# Fitting a minibinder to a Wbl-type domain

How can a small helical protein grip a surface where greasy side chains lie beside positively charged ones? It has to cover the nonpolar groups without stripping water from a charge and leaving it unpaired. Here a 65-residue minibinder faces that problem on a 4Fe-4S Wbl-type domain-containing protein from Bifidobacterium. All structures and binding outcomes are computed, and none has been measured.

Target sequence: MNGRDMMPACARIAAVDPAMADRMWNTTTDDDGRDLVDERMRGKGRVLCAACPMRLDCISRALVNGWKDKAVYGGLDYASRWTLARLIARDLHIADGGLHRIPRSRVRDWLAEHPDWGERMRRDGRDYWRRTKRRQRSRREYTHDDPLSLPTEPVPKGLVQGSLF

Starting binder: NLSKKEQLKAMLLFYMEQLGIDDDELLEKMYEIVEKIPDEDLDEMDEDEMNDLIAKILTQFIRNR

Computed backbone of the complex, before any changes:
Amino acid sequence: MNGRDMMPACARIAAVDPAMADRMWNTTTDDDGRDLVDERMRGKGRVLCAACPMRLDCISRALVNGWKDKAVYGGLDYASRWTLARLIARDLHIADGGLHRIPRSRVRDWLAEHPDWGERMRRDGRDYWRRTKRRQRSRREYTHDDPLSLPTEPVPKGLVQGSLF
Amino acid sequence: NLSKKEQLKAMLLFYMEQLGIDDDELLEKMYEIVEKIPDEDLDEMDEDEMNDLIAKILTQFIRNR
Repeated sequence: MNGRDMMPACARIAAVDPAMADRMWNTTTDDDGRDLVDERMRGKGRVLCAACPMRLDCISRALVNGWKDKAVYGGLDYASRWTLARLIARDLHIADGGLHRIPRSRVRDWLAEHPDWGERMRRDGRDYWRRTKRRQRSRREYTHDDPLSLPTEPVPKGLVQGSLF
Repeated sequence: NLSKKEQLKAMLLFYMEQLGIDDDELLEKMYEIVEKIPDEDLDEMDEDEMNDLIAKILTQFIRNR
């Protein structure tokens, strides 16, 4: 296997077409300087991450470092990484936000030992989203006048405090 | 005018190239999986479902864990 076969697809694409790599695994910028997510290209990026030999290393690095940006690591957006970090911490009996205190290899090994981690993560994400949406709807029903405009990826308050990273 | 199966095979080849994998025997095994999928199941898939299917086929044959 030559050196090109060892490089992740995201690195190969970023080297020759950085704009495409941004659309697949990061954000682009609109005319007003706001971050845009290209959902169609993100779909293609997720296919490449699903088949990437470094997927679990990439995910474990992002989780241990607690990266909160809008980029995709191992096919996971921030909401997915947030959910997965909570799931792993719970299974390892570690406090929320505590994965940075253990070796990355421990997190990677957990992922390898639990091949259903993706299904568990998606289930937990749906359960969290339902609770968050229900809570927000209750506040809006109290006010009665607010048209529904919910965040697409809500961020729990406890995870965005800089003191945890 | 490419059928859904031909499109799926072309996408598999494209993803294999992006992954840096040049293995005709492996690609042929993936094509065999595609041929077994009923045409009506493919015709009903949207882009997200097609991407999920492609990811399942790729990971079945490529060690990435």

At the start, Tyr15, Gln18 and Leu19 on binder helix 1 cover target Val47, Leu48 and Ala51. Binder helix 4 runs along target Val47, Ala50 and Ala51, and its Glu47 pairs with target Arg40 and Lys44. Every substitution is in the binder, and each variant is compared with its parent, the best design so far.

## Helix 1 and the surface around target Leu48

How would Gln18 to Thr with Leu19 to Tyr change engagement with the target? It is predicted to weaken. Both original residues rest on target Leu48, but the variant has no reliable pose, so its contacts cannot show which substitution is responsible.

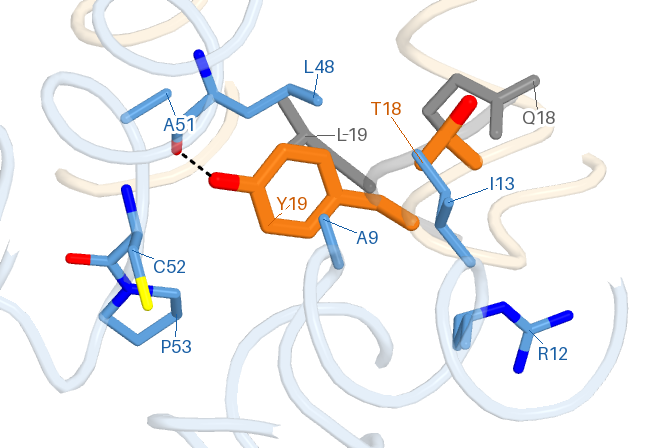
Leu19 to Tyr and Gln18 to Thr near target Leu48 and Ala51, with old side chains gray, new ones orange and target residues blue. Only one of the repeated predictions is pictured each time, with dashes for its possible hydrogen bonds; some don't hold up in repeat predictions, and the text doesn't count them.

Do Glu17 to Gln, Ile54 to Leu and Ile62 to Val give better affinity than the parent has? Yes, predicted affinity is better, and this becomes the parent. Positions 17 and 62 still only graze the target, and position 54 loosens its contact with target Val47. Meanwhile, binder Tyr15 gains target Lys44 and binder Gln18 gains target Ile13. Helix 1 may sit better, though no single substitution can take the credit.

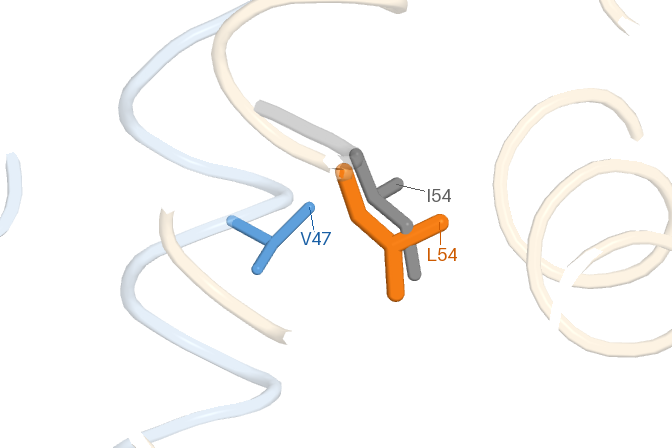
Ile54 to Leu beside target Val47.

If Leu19 to Tyr were the only difference, would binding remain the same? No, it is predicted to decrease. The tyrosine keeps target Leu48 and Ala51, reaches Met6, Ala9 and Cys52, and hydrogen bonds to the backbone of Leu48 and Cys52. Binder Phe14 gains target Met24, while binder Thr59 trades packing on target Ala50 for a backbone hydrogen bond. These richer contacts do not explain the decline.

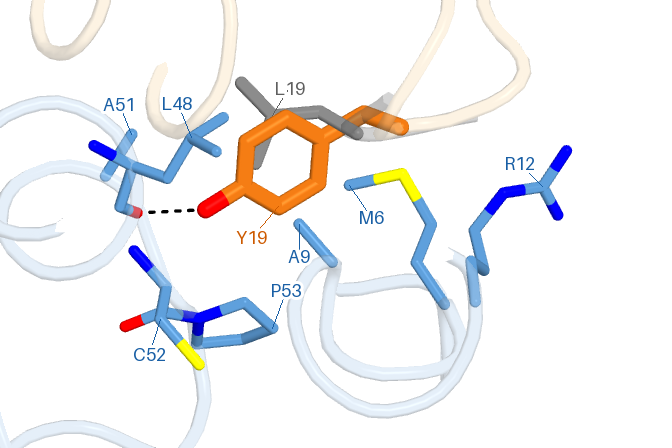
Leu19 to Tyr among target Met6, Ala9, Leu48, Ala51 and Cys52.

Would a Gln18 to Phe variant bind better or worse? Worse, by prediction. The ring lies against target Ile13 and Leu48 as glutamine does, but the backbone hydrogen bond with target Arg12 disappears. That lost polar contact may be the cost.

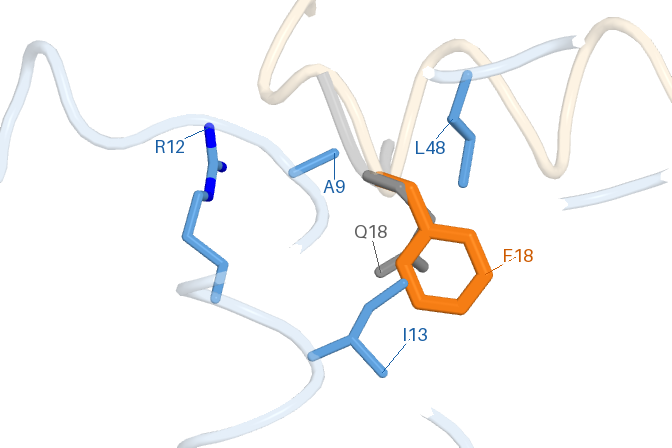
Gln18 to Phe near target Arg12, Ile13 and Leu48.

What is the predicted effect of Tyr15 to His on binding? Strongly negative. The tyrosine spans target Lys44, Val47 and Leu48, whereas the variant finds no dependable pose. A smaller, more polar ring probably covers this patch poorly.

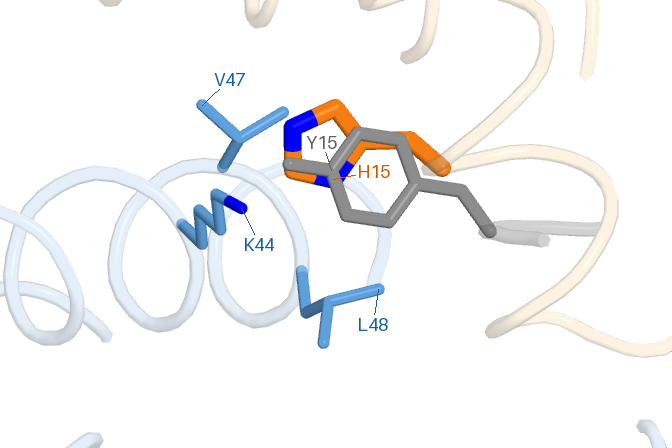
Tyr15 to His beside target Lys44, Val47 and Leu48.

How would Met11 to Asp change engagement? It is predicted to strengthen, and the substitution is kept. Methionine only brushes target Lys44, while aspartate forms a salt bridge with it. Giving that positive charge a partner is the likely benefit.

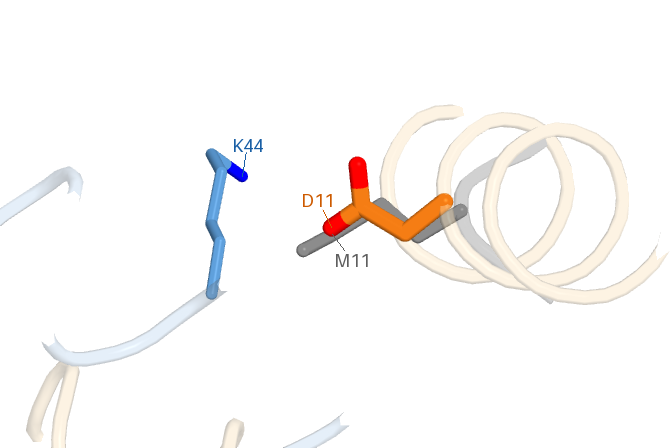
Met11 to Asp beside target Lys44.

Does Leu19 to Tyr with Leu27 to Ile improve on this parent's affinity? Yes, predicted affinity is better, and both carry forward. Tyr19 again reaches target Ala9 and Cys52 and makes its backbone hydrogen bonds. Binder Leu54, Ala55 and Leu58 close onto target Val47, although binder Thr59 loses target Ala50. Position 27, in helix 2, has no lasting target contact either way. Since tyrosine alone fares worse in the earlier parent, its value seems to depend on context, perhaps on Ile27, Asp11 or both.

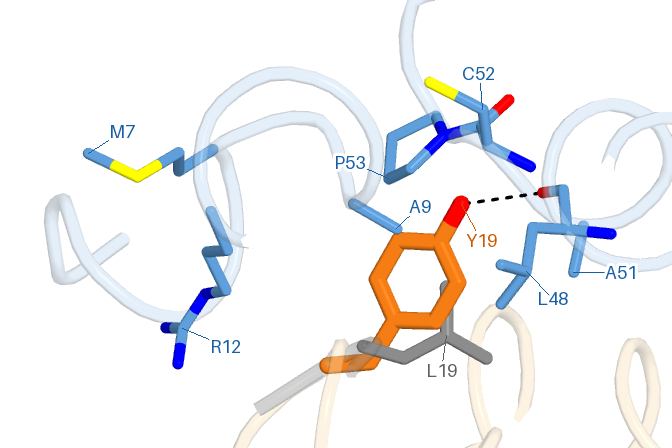
Leu19 to Tyr near target Ala9, Leu48, Ala51 and Cys52.

## Helix 4 opposite target Val47

With only Asn51 to Trp changed, would binding stay the same? No, it is predicted to fall sharply. Asparagine sits against target Gly43 and Val47, while tryptophan leaves Gly43 for Arg46. Binder Glu47 loses its salt bridge to target Arg40, and binder Ala55 comes off target Val47. The bulky ring probably displaces helix 4.

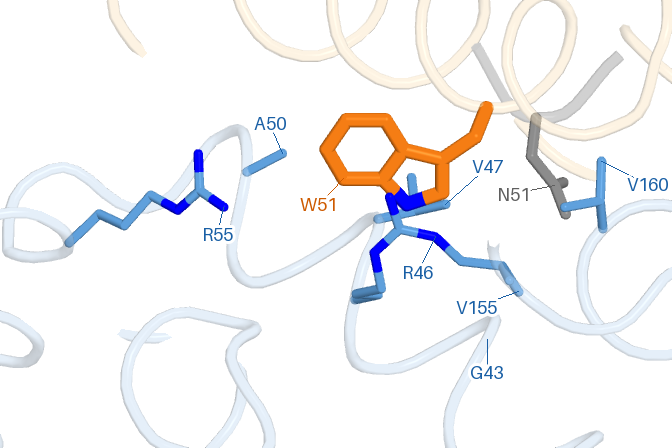
Asn51 to Trp near target Gly43, Arg46 and Val47.

Is Leu54 to Trp a better or worse variant to order? Worse, as modelled binding drops. Both side chains touch target Val47, so the larger ring finds no new partner. The contacts leave the loss itself unexplained.

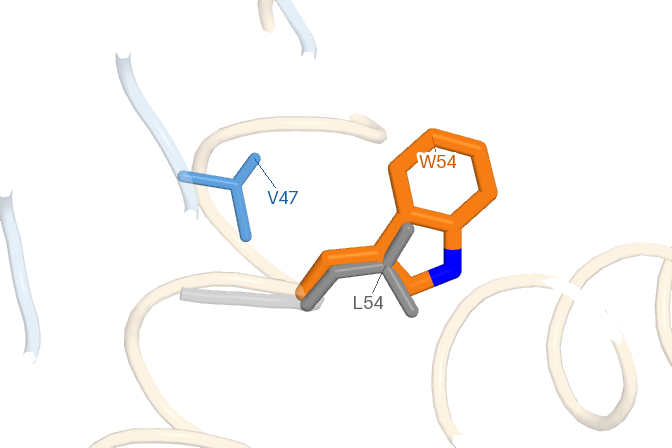
Leu54 to Trp beside target Val47.

## Binder position 19 and its neighbors

What does Tyr19 to Glu do to predicted binding? The effect is strongly negative, and no credible pose emerges. Glutamate gives up the ring that covers target Ala9, Leu48, Ala51 and Cys52. Its charge is probably ill suited to nonpolar side chains and backbone carbonyls.

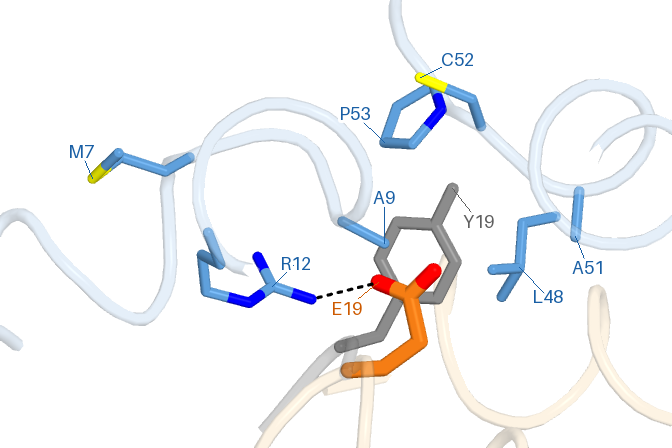
Tyr19 to Glu near target Ala9, Leu48, Ala51 and Cys52.

How would Asp11 to Tyr, Tyr15 to Trp and Tyr19 to Ile together alter engagement? It is predicted to weaken greatly. The variant has no trustworthy pose. It replaces both tyrosines around target Leu48 and removes the acid near target Lys44, which Asp11 only grazes in this parent's model. The separate costs cannot be told apart.

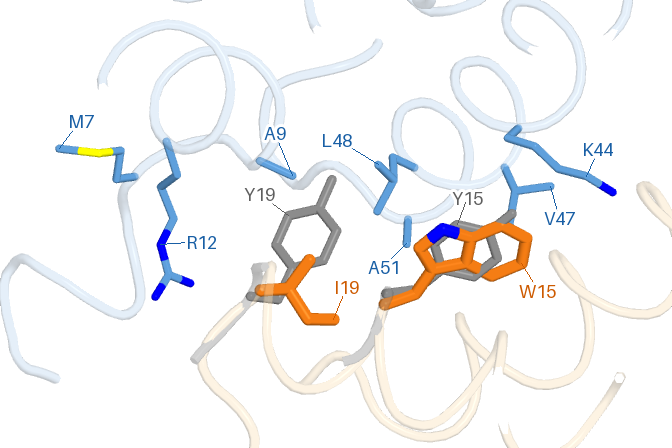
Tyr19 to Ile and Tyr15 to Trp near target Lys44, Val47, Leu48 and Ala51.

Do Tyr19 to Phe and Val62 to Ala give better affinity? No, predicted affinity is poorer. Phenylalanine keeps target Leu48, Ala51 and Cys52 but loses Ala9 and, lacking a hydroxyl, the backbone hydrogen bonds. Valine packs against target Ala51 and Pro53, while alanine scarcely reaches Ala51. Either loss could matter.

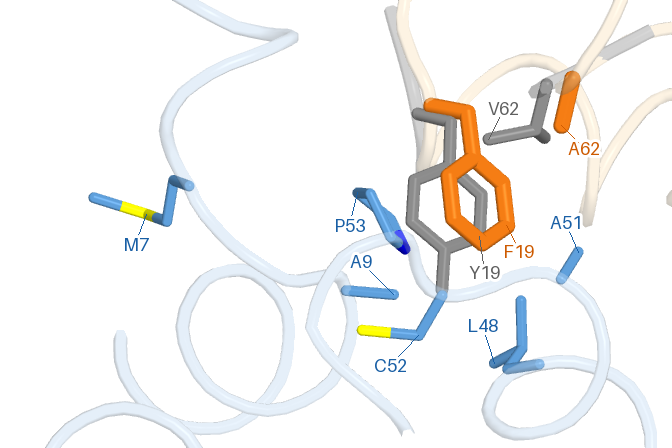
Tyr19 to Phe and Val62 to Ala near target Leu48, Ala51, Cys52 and Pro53.

## Helix 4 and the flanks of the site

If Asp48 to Glu were the only difference, would binding remain the same? Yes, it is expected to stay about level, and the parent stands. Aspartate just skims target Arg46, and glutamate makes no persistent contact. With the charge preserved, little seems to be at stake.

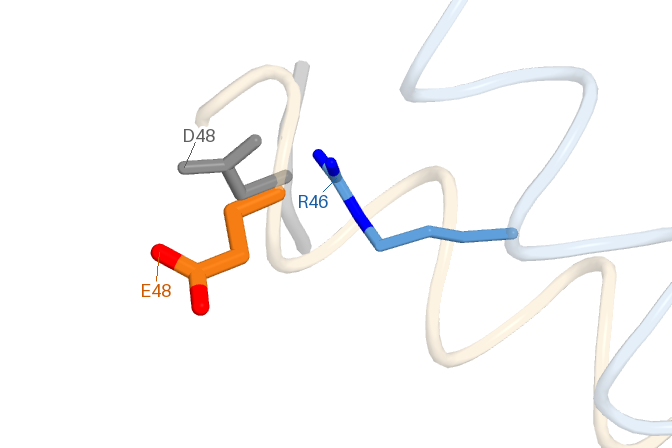
Asp48 to Glu near target Arg46.

Would Phe14 to Met with Leu58 to Tyr bind better or worse? Far worse, by prediction, with no convincing pose. In the parent, Phe14 rests on target Met24, and Leu58 fits against target Val47, Leu48 and Ala51. Losing the ring at 14 or crowding position 58 could each be responsible.

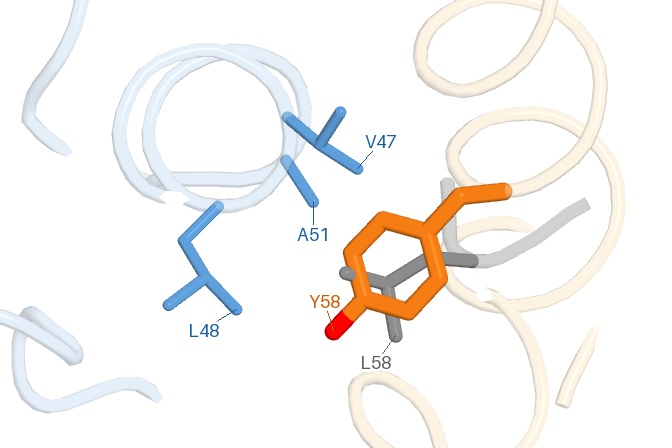
Leu58 to Tyr near target Val47, Leu48 and Ala51.

What is the predicted effect of Tyr31 to Leu with Thr59 to Ile? Positive, and both are kept. Threonine touches target Ala51, while isoleucine covers Ala50 too, a plausible match of nonpolar surfaces. The gain comes even though binder Leu54 and Leu58 slip off target Val47, and Leu58 off Leu48. Position 31 has no stable target contact, but it could act through the binder's fold, so the credit stays open.

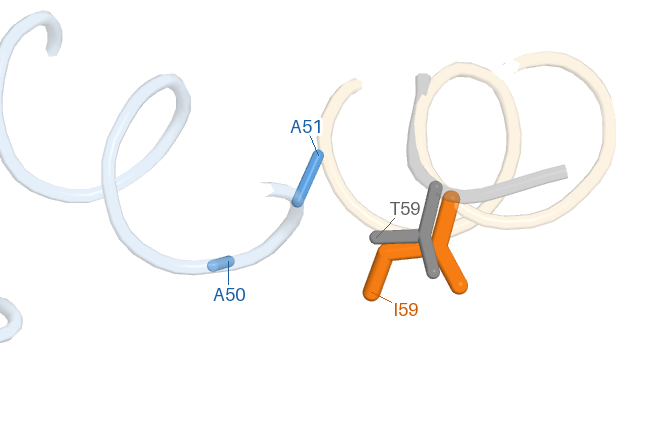
Thr59 to Ile beside target Ala50 and Ala51.

How would Phe14 to Met with Asp48 to Phe change engagement? It is predicted to weaken greatly. Phenylalanine at 14 packs against target Met20 and Met24, whereas methionine hardly reaches Met24. Phe48 gives up a negative charge near target Arg46 and finds no steady partner. Both variants containing Met14 fare far worse, which points to the lost ring, though neither isolates it.

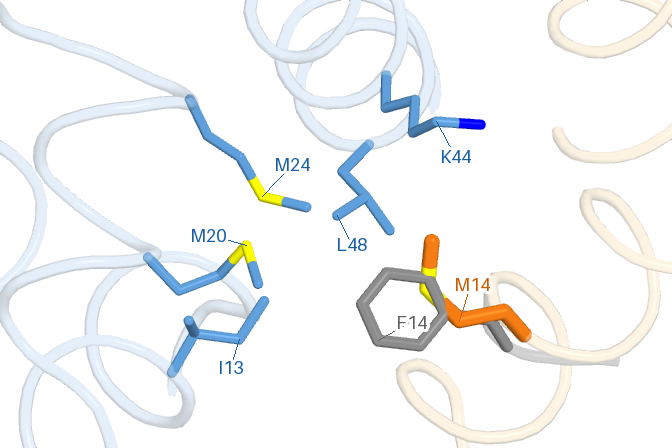
Phe14 to Met near target Met20 and Met24.

## The assembled interface

The best design is the variant that adds Leu31 and Ile59. It also carries Asp11, Gln17, Tyr19, Ile27, Leu54 and Val62. It is predicted to bind far better than the starting binder, and its modelled interface is confident.

Final binder: NLSKKEQLKADLLFYMQQYGIDDDELIEKMLEIVEKIPDEDLDEMDEDEMNDLLAKILIQFVRNR

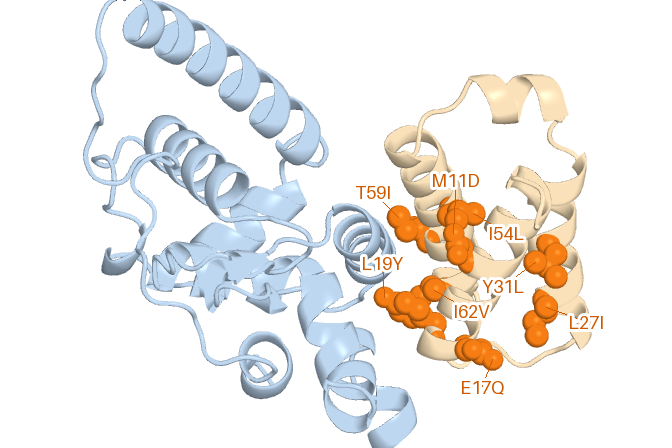
The final complex, with the target pale blue, the binder pale orange and side chains that differ from the start as orange spheres.

## What this target wants

The predictions favor a nonpolar center over target Val47, Leu48, Ala50 and Ala51. On binder helix 1, they favor Tyr15 across that patch, Gln18 hydrogen bonding to target Arg12, and probably an aromatic residue at 14 against target Met20 and Met24. Tyr19 offers both packing and backbone hydrogen bonds, but it appears in an improved design only alongside Asp11 and Ile27.

On binder helix 4, the favored design keeps compact Asn51 and Ala55 against target Val47, with aliphatic Leu58, Ile59 and Val62 over the target's alanines. Acids meet the positive rim: binder Asp11, Glu47 and Asp52 pair with target Lys44, Arg40 and Arg46, respectively.

The predictions disfavor histidine at binder position 15, phenylalanine at 18, glutamate at 19 and tryptophan at 51 or 54. They also caution against judging by added contacts alone, since the same side chain can fare differently as the rest of the binder changes.